# Lecture Notes: Reading a Helical Binder Interface, One Replacement at a Time

The target is restriction endonuclease subunit S from Planktothrix; the sequence shown may be only one domain of it.

Target sequence: MSIPPEIEALIEQINRELDEIEELATEGLTIANRFLVLFENNPIFLQISYFFNSVLLYVDKARRDTQNAREQLSQDISPLIISVVIQEVGEYLSTLKGEVSEAKSRTLTYRNRLENLQ

Starting binder sequence: SNKKMTKENEKELQKLFDKVEKAKNKKELKEIRVEASKIIQENASPEQFDEYAKIFVRLNMAAQKRLKELEEKQ

Structure prediction before any mutation:
């Protein structure tokens, strides 16, 4: 079965945002870890480092969840229920997109905190 | 049953630290992180999560150190 274009667009948007979040978090970790060399055990830089690590865990999970949703639509689905399954996967991905956008917003907030400290 | 990480999971995660030391580029370091996150998500109970998260932090610190070593090579 081919995946509906609106579902494909949603998956691409989620993955694009996840790539952006990953880049922000990786850059953030590089900076925070440099500060931790200079200011060993500083609680602010430890908190920032832990945050970016949690973001990377989330990114990796969200990528797997997106792929699992895509694979659900690759199965042989009865014509009797396919519209319901597509609607449910679309609603799930729309919810996931909202969560990913919130994660990006929080990641940007922490990146801005680091920029203010440099 | 035990809240602590199993010896099998400890061995898997320790292998990832060895892989970080031998990684040749950023792509390999990312692949190692993704493998670690999968192990954590598949195996960590809520009670074990803090222990796994600390290991994930240490792994990413090791990866940053390795990346710096790679950037300093010619």
């Amino acid at each position: 079965m081919s995946i509906p274009p609106e579902i494909e667009a949603l998956i691409e948007q989620i993955n694009r945002e996840l790539d952006e979040i990953e880049e922000l978090a990786t850059e953030g970790l590089t900076i925070a870890n440099r500060f931790l060399v200079l200011f060993e055990n500083n609680p602010i830089f430890l908190q920032i480092s832990y945050f970016f690590n949690s973001v990377l865990l989330y990114v990796d999970k969200a990528r797997r969840d997106t792929q699992n949703a895509r694979e659900q639509l690759s199965q042989d689905i009865s014509p009797l229920i396919i519209s319901v399954v597509i609607q449910e996967v679309g609603e799930y991905l729309s919810t996931l997109k909202g969560e990913v956008s919130e994660a990006k917003s929080r990641t940007l907030t922490y990146r801005n905190r680091l920029e203010n400290l440099q | 049953s035990n809240k602590k990480m199993t010896k099998e999971n400890e061995k898997e995660l320790q292998k990832l630290f060895d892989k970080v030391e031998k990684a040749k580029n950023k792509k390999e370091l990312k692949e190692i992180r993704v493998e670690a996150s999968k192990i954590i998500q598949e195996n960590a109970s809520p009670e074990q999560f803090d222990e796994y998260a600390k290991i994930f932090v240490r792994l990413n610190m090791a990866a940053q150190k390795r990346l710096k070593e790679l950037e300093e090579k010619q």

Every structure and every outcome below was computed, not measured, so read each statement about binding as a model's prediction.

## 1. Phe56 to Ile

The first candidate, Phe56 to Ile, was predicted to bind the target far worse, so the starting design stayed in place. Phe56 sits on the binder's helix 3, where its aromatic ring packed against the target's Asn53, Leu56 and Leu57. With Ile there, the model could not settle on a reliable placement, so no new contacts can be read. Ile is still greasy but smaller and not aromatic, which may have left this patch poorly filled.

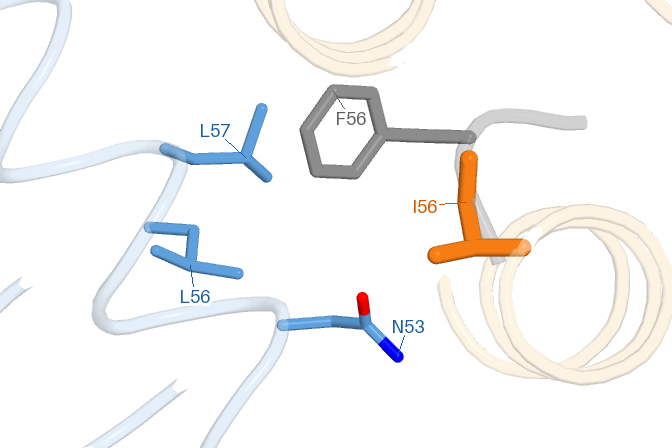
Close-up of Phe56 to Ile, with the old side chain in gray, the new one in orange and the target's Asn53, Leu56 and Leu57 in blue. Only one of the repeated predictions is pictured each time, with dashes for its possible hydrogen bonds; only those that persist from model to model count as bonds in the text.

## 2. Asn60 to Leu

In this model, Asn60 to Leu rendered the binder much less sticky toward the target, and the replacement was dropped. Asn60, one turn further along helix 3 from Phe56, had made a hydrogen bond to the target's Asn53. The Leu candidate gave no trustworthy pose. A likely reason is polarity: Leu's side chain cannot hydrogen bond, so the polar Asn53 would have lost its partner.

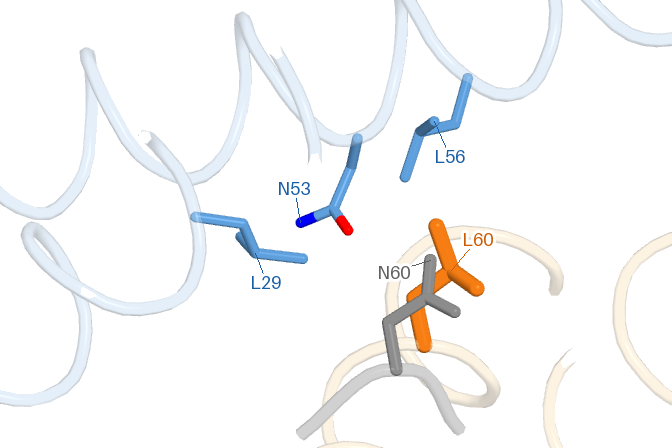
Close-up of Asn60 to Leu, with the target's Leu29, Asn53 and Leu56.

## 3. Gln64 to His

By the model's reckoning, Gln64 to His behaved as a badly compromised binder, and the starting design was kept. Gln64 lies near the far end of the helix 3 contact surface, where it hydrogen bonded to the target's Thr30. His can also hydrogen bond, so lost polarity is not an obvious explanation. Its ring has a different size and shape, which may have suited the site less well, but the binding pose was too uncertain to show what happened.

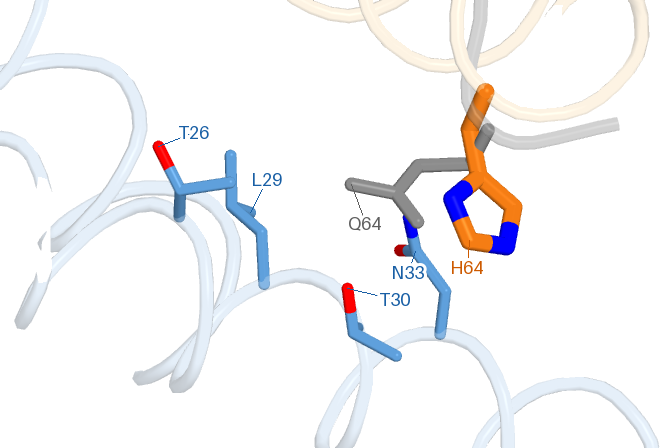
Close-up of Gln64 to His, with the target's Thr26, Leu29, Thr30 and Asn33.

## 4. Phe56 to Thr

The model said that Phe56 to Thr greatly weakened the interface with the target, so Phe56 remained. This was a second test of the helix 3 position that packed on the target's Asn53, Leu56 and Leu57. Thr is smaller than Phe and partly polar, and again no dependable pose emerged. Like Ile, it lacks the broad aromatic surface of Phe, which probably matters beside two leucines.

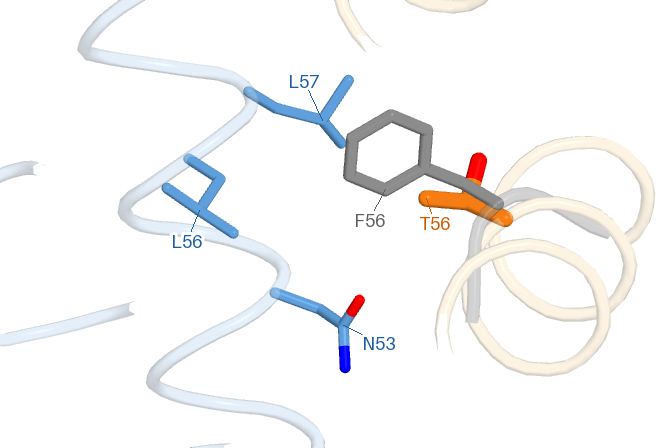
Close-up of Phe56 to Thr, the variant laid onto the earlier design's pose, with the target's Asn53, Leu56 and Leu57.

## 5. Glu42 to Asp

Set against the best design so far, the Glu42 to Asp candidate was predicted to be a stronger binder of the target, and it became the new best. Glu42, on helix 2, had no lasting contact with the target. Asp42 formed a salt bridge with the target's Arg64. Both side chains are negatively charged, but Asp is shorter, and that difference in length may have let the charge settle beside Arg64. Asp42 was carried forward.

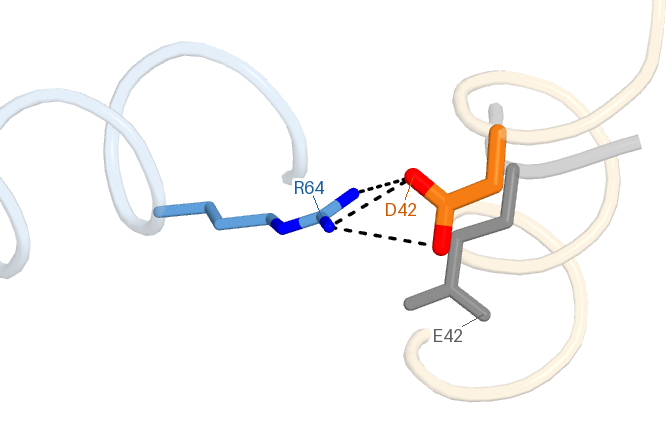
Close-up of Glu42 to Asp, with the target's Arg64.

## 6. Phe56 to Tyr

The predicted affinity of the Phe56 to Tyr candidate for the target decreased sharply, and Phe56 was retained. Tyr kept the aromatic ring and its packing on the target's Asn53 and Leu57, and its side chain added a hydrogen bond to the backbone of Leu57. Packing on the target's Leu56 was lost, however, and the binder's Arg33 came close to the target's Arg63, a pairing of like charges. These changes are mixed, and they do not clearly account for so large a drop.

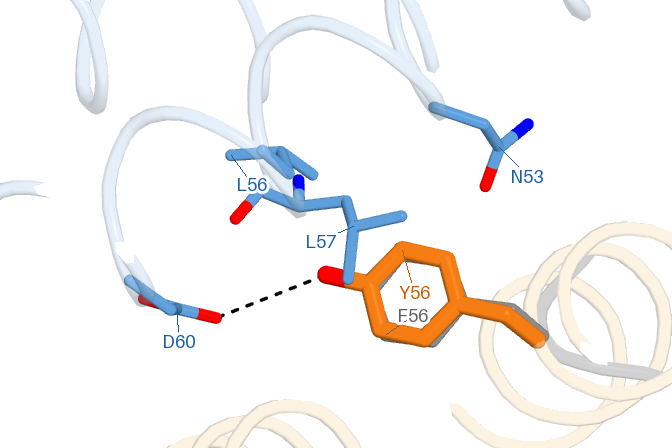
Close-up of Phe56 to Tyr, with the target's Asn53, Leu56, Leu57 and Asp60.

## 7. Arg33 to Pro

Here is how Arg33 to Pro turned out: it was predicted to bind the target far worse, and it was not carried forward. Arg33, on helix 2, made salt bridges with the target's Glu22 and Asp60 and also packed on Leu56. Pro carries no charge, so it could offer neither acid a salt bridge. The model found no convincing pose for the candidate. The loss of that positive charge is a reasonable inference for the result.

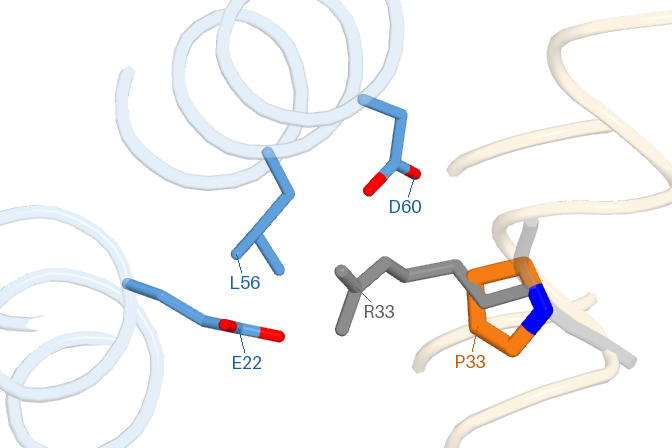
Close-up of Arg33 to Pro, the variant laid onto the earlier design's pose, with the target's Glu22, Leu56 and Asp60.

## 8. Ile40 to Met

In the model's view, Ile40 to Met made the binder much less sticky toward the target, so Ile40 stayed. Ile40, on helix 2, had only grazed the target's Leu57, whereas Met40 packed on it properly. That local gain came with losses elsewhere: Asp42 gave up its salt bridge with the target's Arg64, and Phe56 no longer packed on Leu56. The longer, more flexible Met may have shifted the fit at the expense of those neighbors.

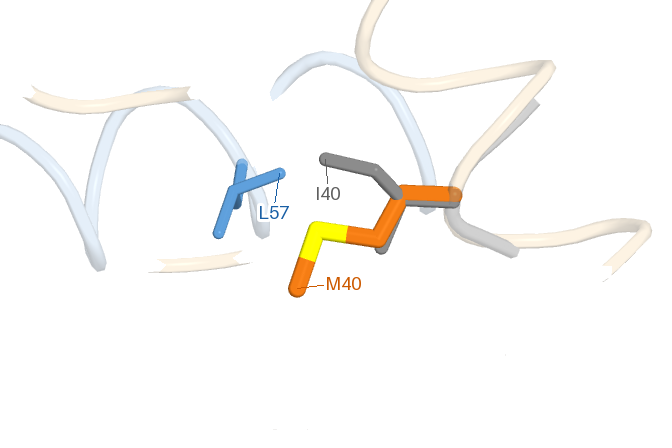
Close-up of Ile40 to Met, with the target's Leu57.

## 9. Val57 to Gly

Val57 to Gly behaved, by prediction, as a binder equivalent to the best design so far, which was left unchanged. Val57, beside Phe56 on helix 3, had packed on the target's Tyr50 and Asn53. Gly57, with no side chain to speak of, made only slight contact with Asn53. Two other binder residues picked up contacts: Ala53 packed on Tyr50, and Met61 packed on the target's Asn33. These may have offset the loss.

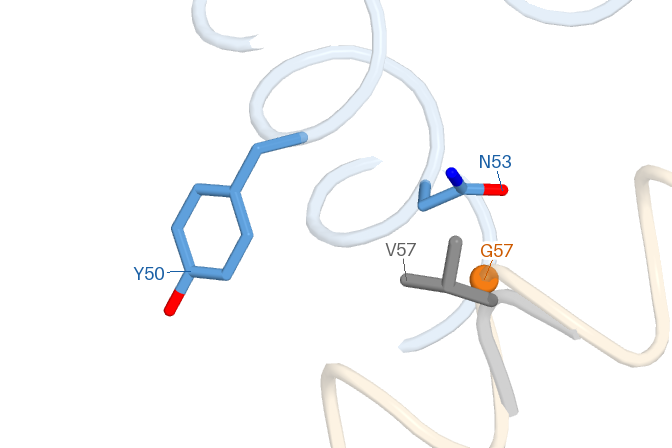
Close-up of Val57 to Gly, with the target's Tyr50 and Asn53.

## 10. Gln41 to Glu

The model had Gln41 to Glu leaving the strength of the interface with the target intact, and Gln41 was kept. On helix 2, Gln41 packed on the target's Lys61 and hydrogen bonded to Arg64. Glu41 made a salt bridge with Arg64 instead, but also sat near the target's Asp65, another negative charge. Around it, the binder's Ser37 gained hydrogen bonds to Arg64 through both backbone and side chain, and Lys38 was no longer crowded against that arginine. Against this, Asp42 lost its salt bridge with Arg64, and Val57 its packing on Tyr50. The gains and losses plausibly balanced.

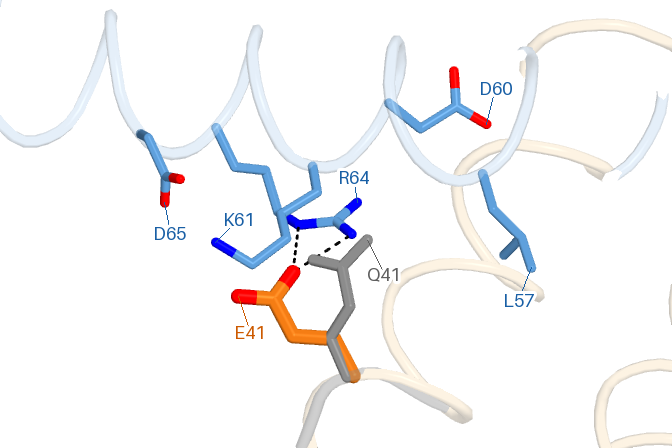
Close-up of Gln41 to Glu, with the target's Leu57, Asp60, Lys61, Arg64 and Asp65.

## 11. Lys30 to Glu

Compared with the best design so far, the Lys30 to Glu candidate was a far weaker binder of the target in the prediction, and Lys30 remained. Lys30, on helix 2, packed on the target's Glu22 and formed a salt bridge with it, despite lying near the positive Arg63. Glu30 had no lasting contact with the target. Asp42 also lost its salt bridge with Arg64, while Ala53 gained packing on Tyr50. The simplest inference is that reversing the charge removed the attraction to Glu22.

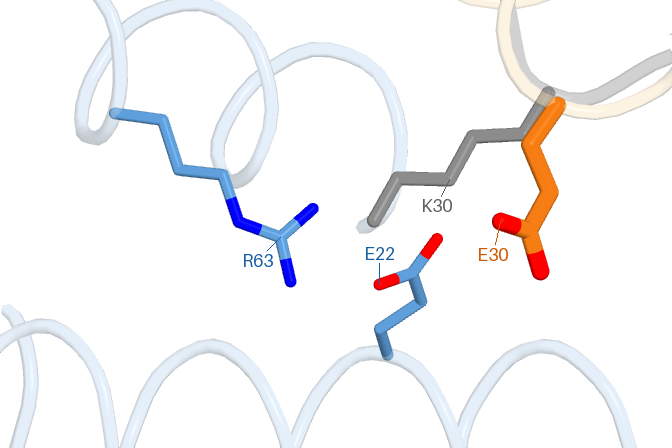
Close-up of Lys30 to Glu, with the target's Glu22 and Arg63.

## 12. Ile40 to Leu

Predicted affinity for the target fell steeply with Ile40 to Leu, and the replacement was rejected. As Met had done, Leu40 packed on the target's Leu57, which Ile40 had only brushed. Phe56 again lost its packing on the target's Leu56, and Arg33 moved close to the like-charged Arg63. Lys38, on the other hand, was relieved of its closeness to Arg64. Leu and Ile are the same size and equally greasy, differing only in shape, so the contacts only partly explain a drop this large.

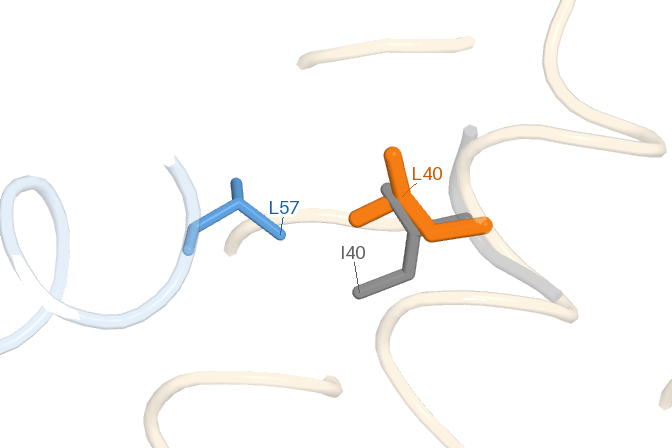
Close-up of Ile40 to Leu, with the target's Leu57.

## 13. Ala53 to Met

So, the Ala53 to Met candidate: it was predicted to bind the target better, and it became the new best, carrying Asp42 along with it. Ala53, near the start of helix 3, had no lasting contact with the target. Met53 packed on the target's Tyr50, Asn53 and Ser54, although the binder's Val57 lost its own packing on Tyr50. The larger, greasy side chain probably covered surface that the small Ala could not reach.

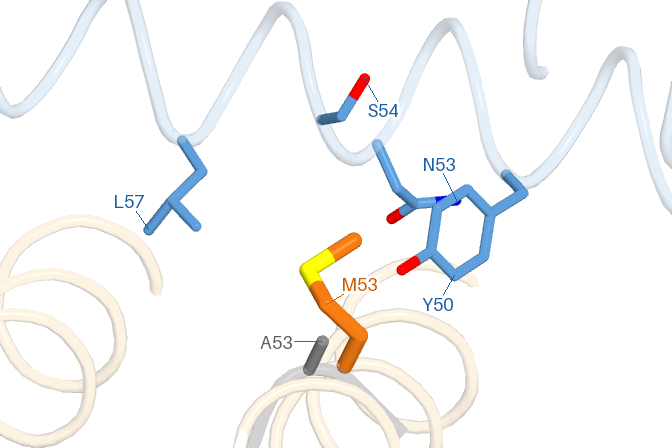
Close-up of Ala53 to Met, with the target's Tyr50, Asn53, Ser54 and Leu57.

## 14. Met53 to Lys

Modelled with Met53 to Lys, the binder was less sticky toward the target, and Met53 was kept. Lys53 still packed on the target's Tyr50 and gained a hydrogen bond to Ser54, but it no longer packed on Asn53 or Ser54. Elsewhere, Gln41 gained packing on Arg64, while Arg33 came near the like-charged Arg63. Lys is long enough for the site, but its charge probably suits this packing role less well than Met's greasy chain.

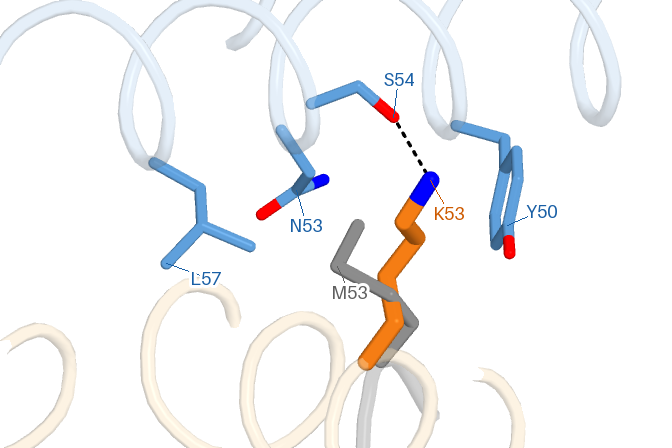
Close-up of Met53 to Lys, with the target's Tyr50, Asn53, Ser54 and Leu57.

## 15. Met53 to Pro

Met53 to Pro behaved as a severely compromised binder in the prediction, and Met53 stayed again. Pro53 held no lasting contact with the target, so the packing on Tyr50, Asn53 and Ser54 disappeared. The one apparent relief, Lys38 moving out of the way of the like-charged Arg64, did not make up for it. Pro is shorter than Met and fits poorly within helices, which may have added to the damage.

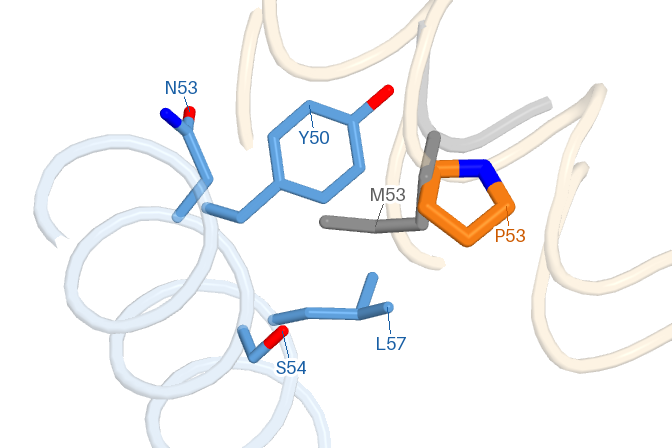
Close-up of Met53 to Pro, with the target's Tyr50, Asn53, Ser54 and Leu57.

## 16. Phe56 to Tyr, with Met53 present

The model said that Phe56 to Tyr, tried again now that Met53 was in place, left the interface with the target about as strong as before. Phe56 was retained. Tyr56 kept the packing on the target's Asn53 and Leu57 and added a side-chain hydrogen bond to the backbone of Leu57, while Arg33 again came close to Arg63. This time there was no Leu56 packing to lose, since Phe56 no longer had any in this design. That may be why the same replacement was better tolerated, though the contacts do not prove it.

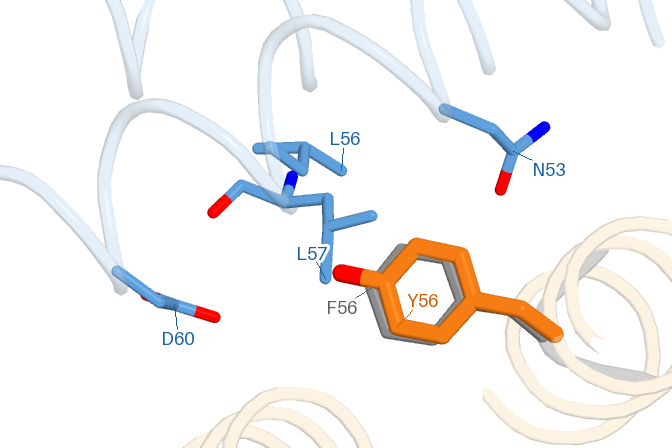
Close-up of Phe56 to Tyr in the later design, with the target's Asn53, Leu56, Leu57 and Asp60.

## 17. Gln64 to Leu

Next to the best design so far, the Gln64 to Leu candidate was an equivalent binder of the target by prediction, and Gln64 was kept. Gln64 now packed on the target's Leu29 and hydrogen bonded to both Thr30 and Asn33. Leu64 kept the packing but lost both hydrogen bonds. Greasy contact with Leu29 may have compensated for them.

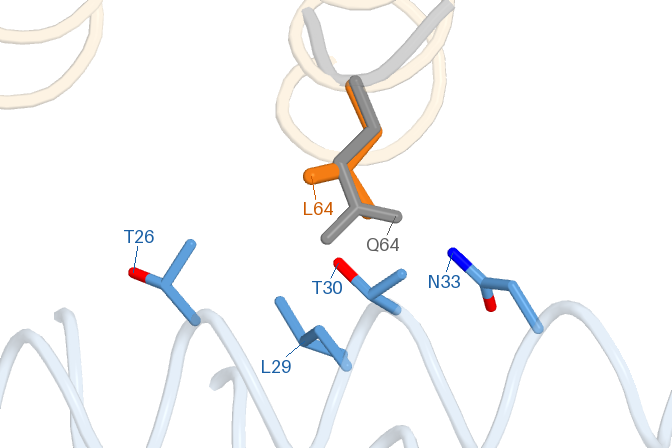
Close-up of Gln64 to Leu, with the target's Thr26, Leu29, Thr30 and Asn33.

## 18. Lys4 to Asn

The predicted affinity of the Lys4 to Asn candidate for the target was maintained, and the best design so far did not change. Lys4 lies in a loop near the start of the binder, and neither it nor Asn4 had a lasting contact with the target. Replacing a charged residue with a neutral one had little to act on there.

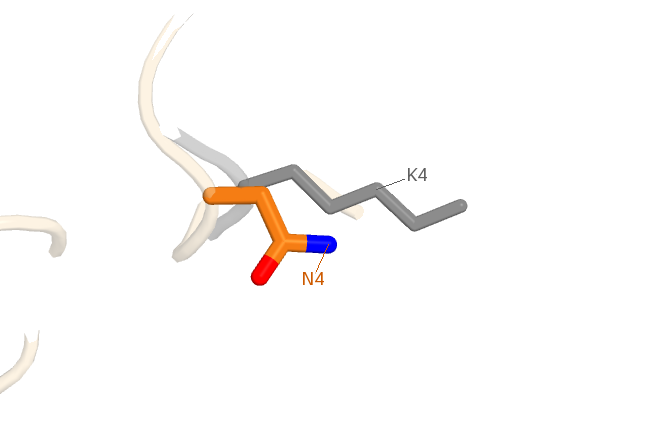
Close-up of Lys4 to Asn, where no target residue is close enough to be drawn.

## 19. Phe49 to Leu

As for Phe49 to Leu, it was predicted to bind the target about the same, and Phe49 stayed. Phe49, at the beginning of helix 3, packed on the target's Leu57, while the smaller Leu49 only skimmed it. This contact appears to contribute little on its own.

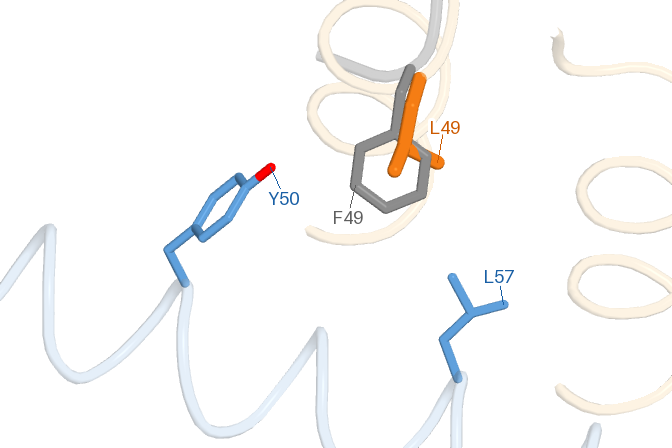
Close-up of Phe49 to Leu, with the target's Tyr50 and Leu57.

## The final design

The best design overall was the one from the thirteenth trial, which differs from the start by Glu42 to Asp and Ala53 to Met. It was predicted to bind far better than the starting design, with a confidently modelled interface.

Final binder sequence: SNKKMTKENEKELQKLFDKVEKAKNKKELKEIRVEASKIIQDNASPEQFDEYMKIFVRLNMAAQKRLKELEEKQ

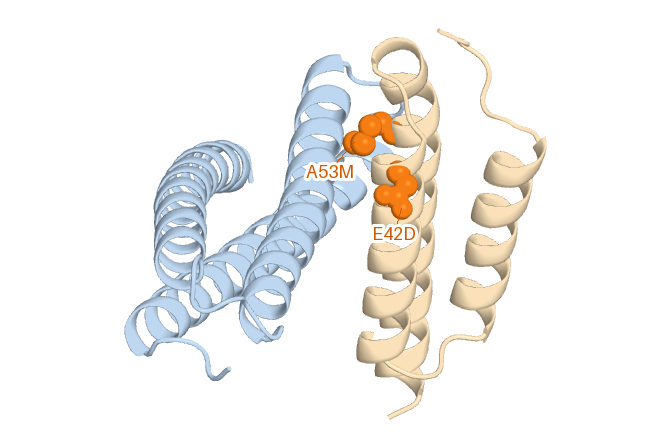
The whole final complex, with the target in pale blue, the binder in pale orange and the side chains that differ from the start as orange spheres.

## What this target wants from a binder

The predictions favor a two-helix interface with charge on helix 2 and mostly packing and hydrogen bonding on helix 3.

On helix 2, they favor positive side chains at positions 30 and 33, facing the target's Glu22 and Asp60. Glu at 30 and Pro at 33 both did badly. At 42, they favor Asp over Glu, facing Arg64. Position 41 accepted Gln or Glu equally. Position 40 is best left as Ile: Met and Leu both gained contact with Leu57 yet scored far worse.

On helix 3, they favor a long, greasy side chain at 53, against Tyr50, Asn53 and Ser54. Met outdid Ala and Lys there, and Pro should be avoided. Position 56 favors an aromatic residue. Ile and Thr failed in the starting design, while Tyr failed before Met53 was present and matched Phe afterward. Asn suits position 60, where Leu did badly. At 64, Gln is the safe choice; His failed in the starting design, but Leu held level in the later one, so the hydrogen bonds there may not be essential. Positions 49 and 57 tolerated smaller side chains.

The broader lesson is that a new contact is not always a gain. Check what the neighbors lose, and retest a replacement when its surroundings change.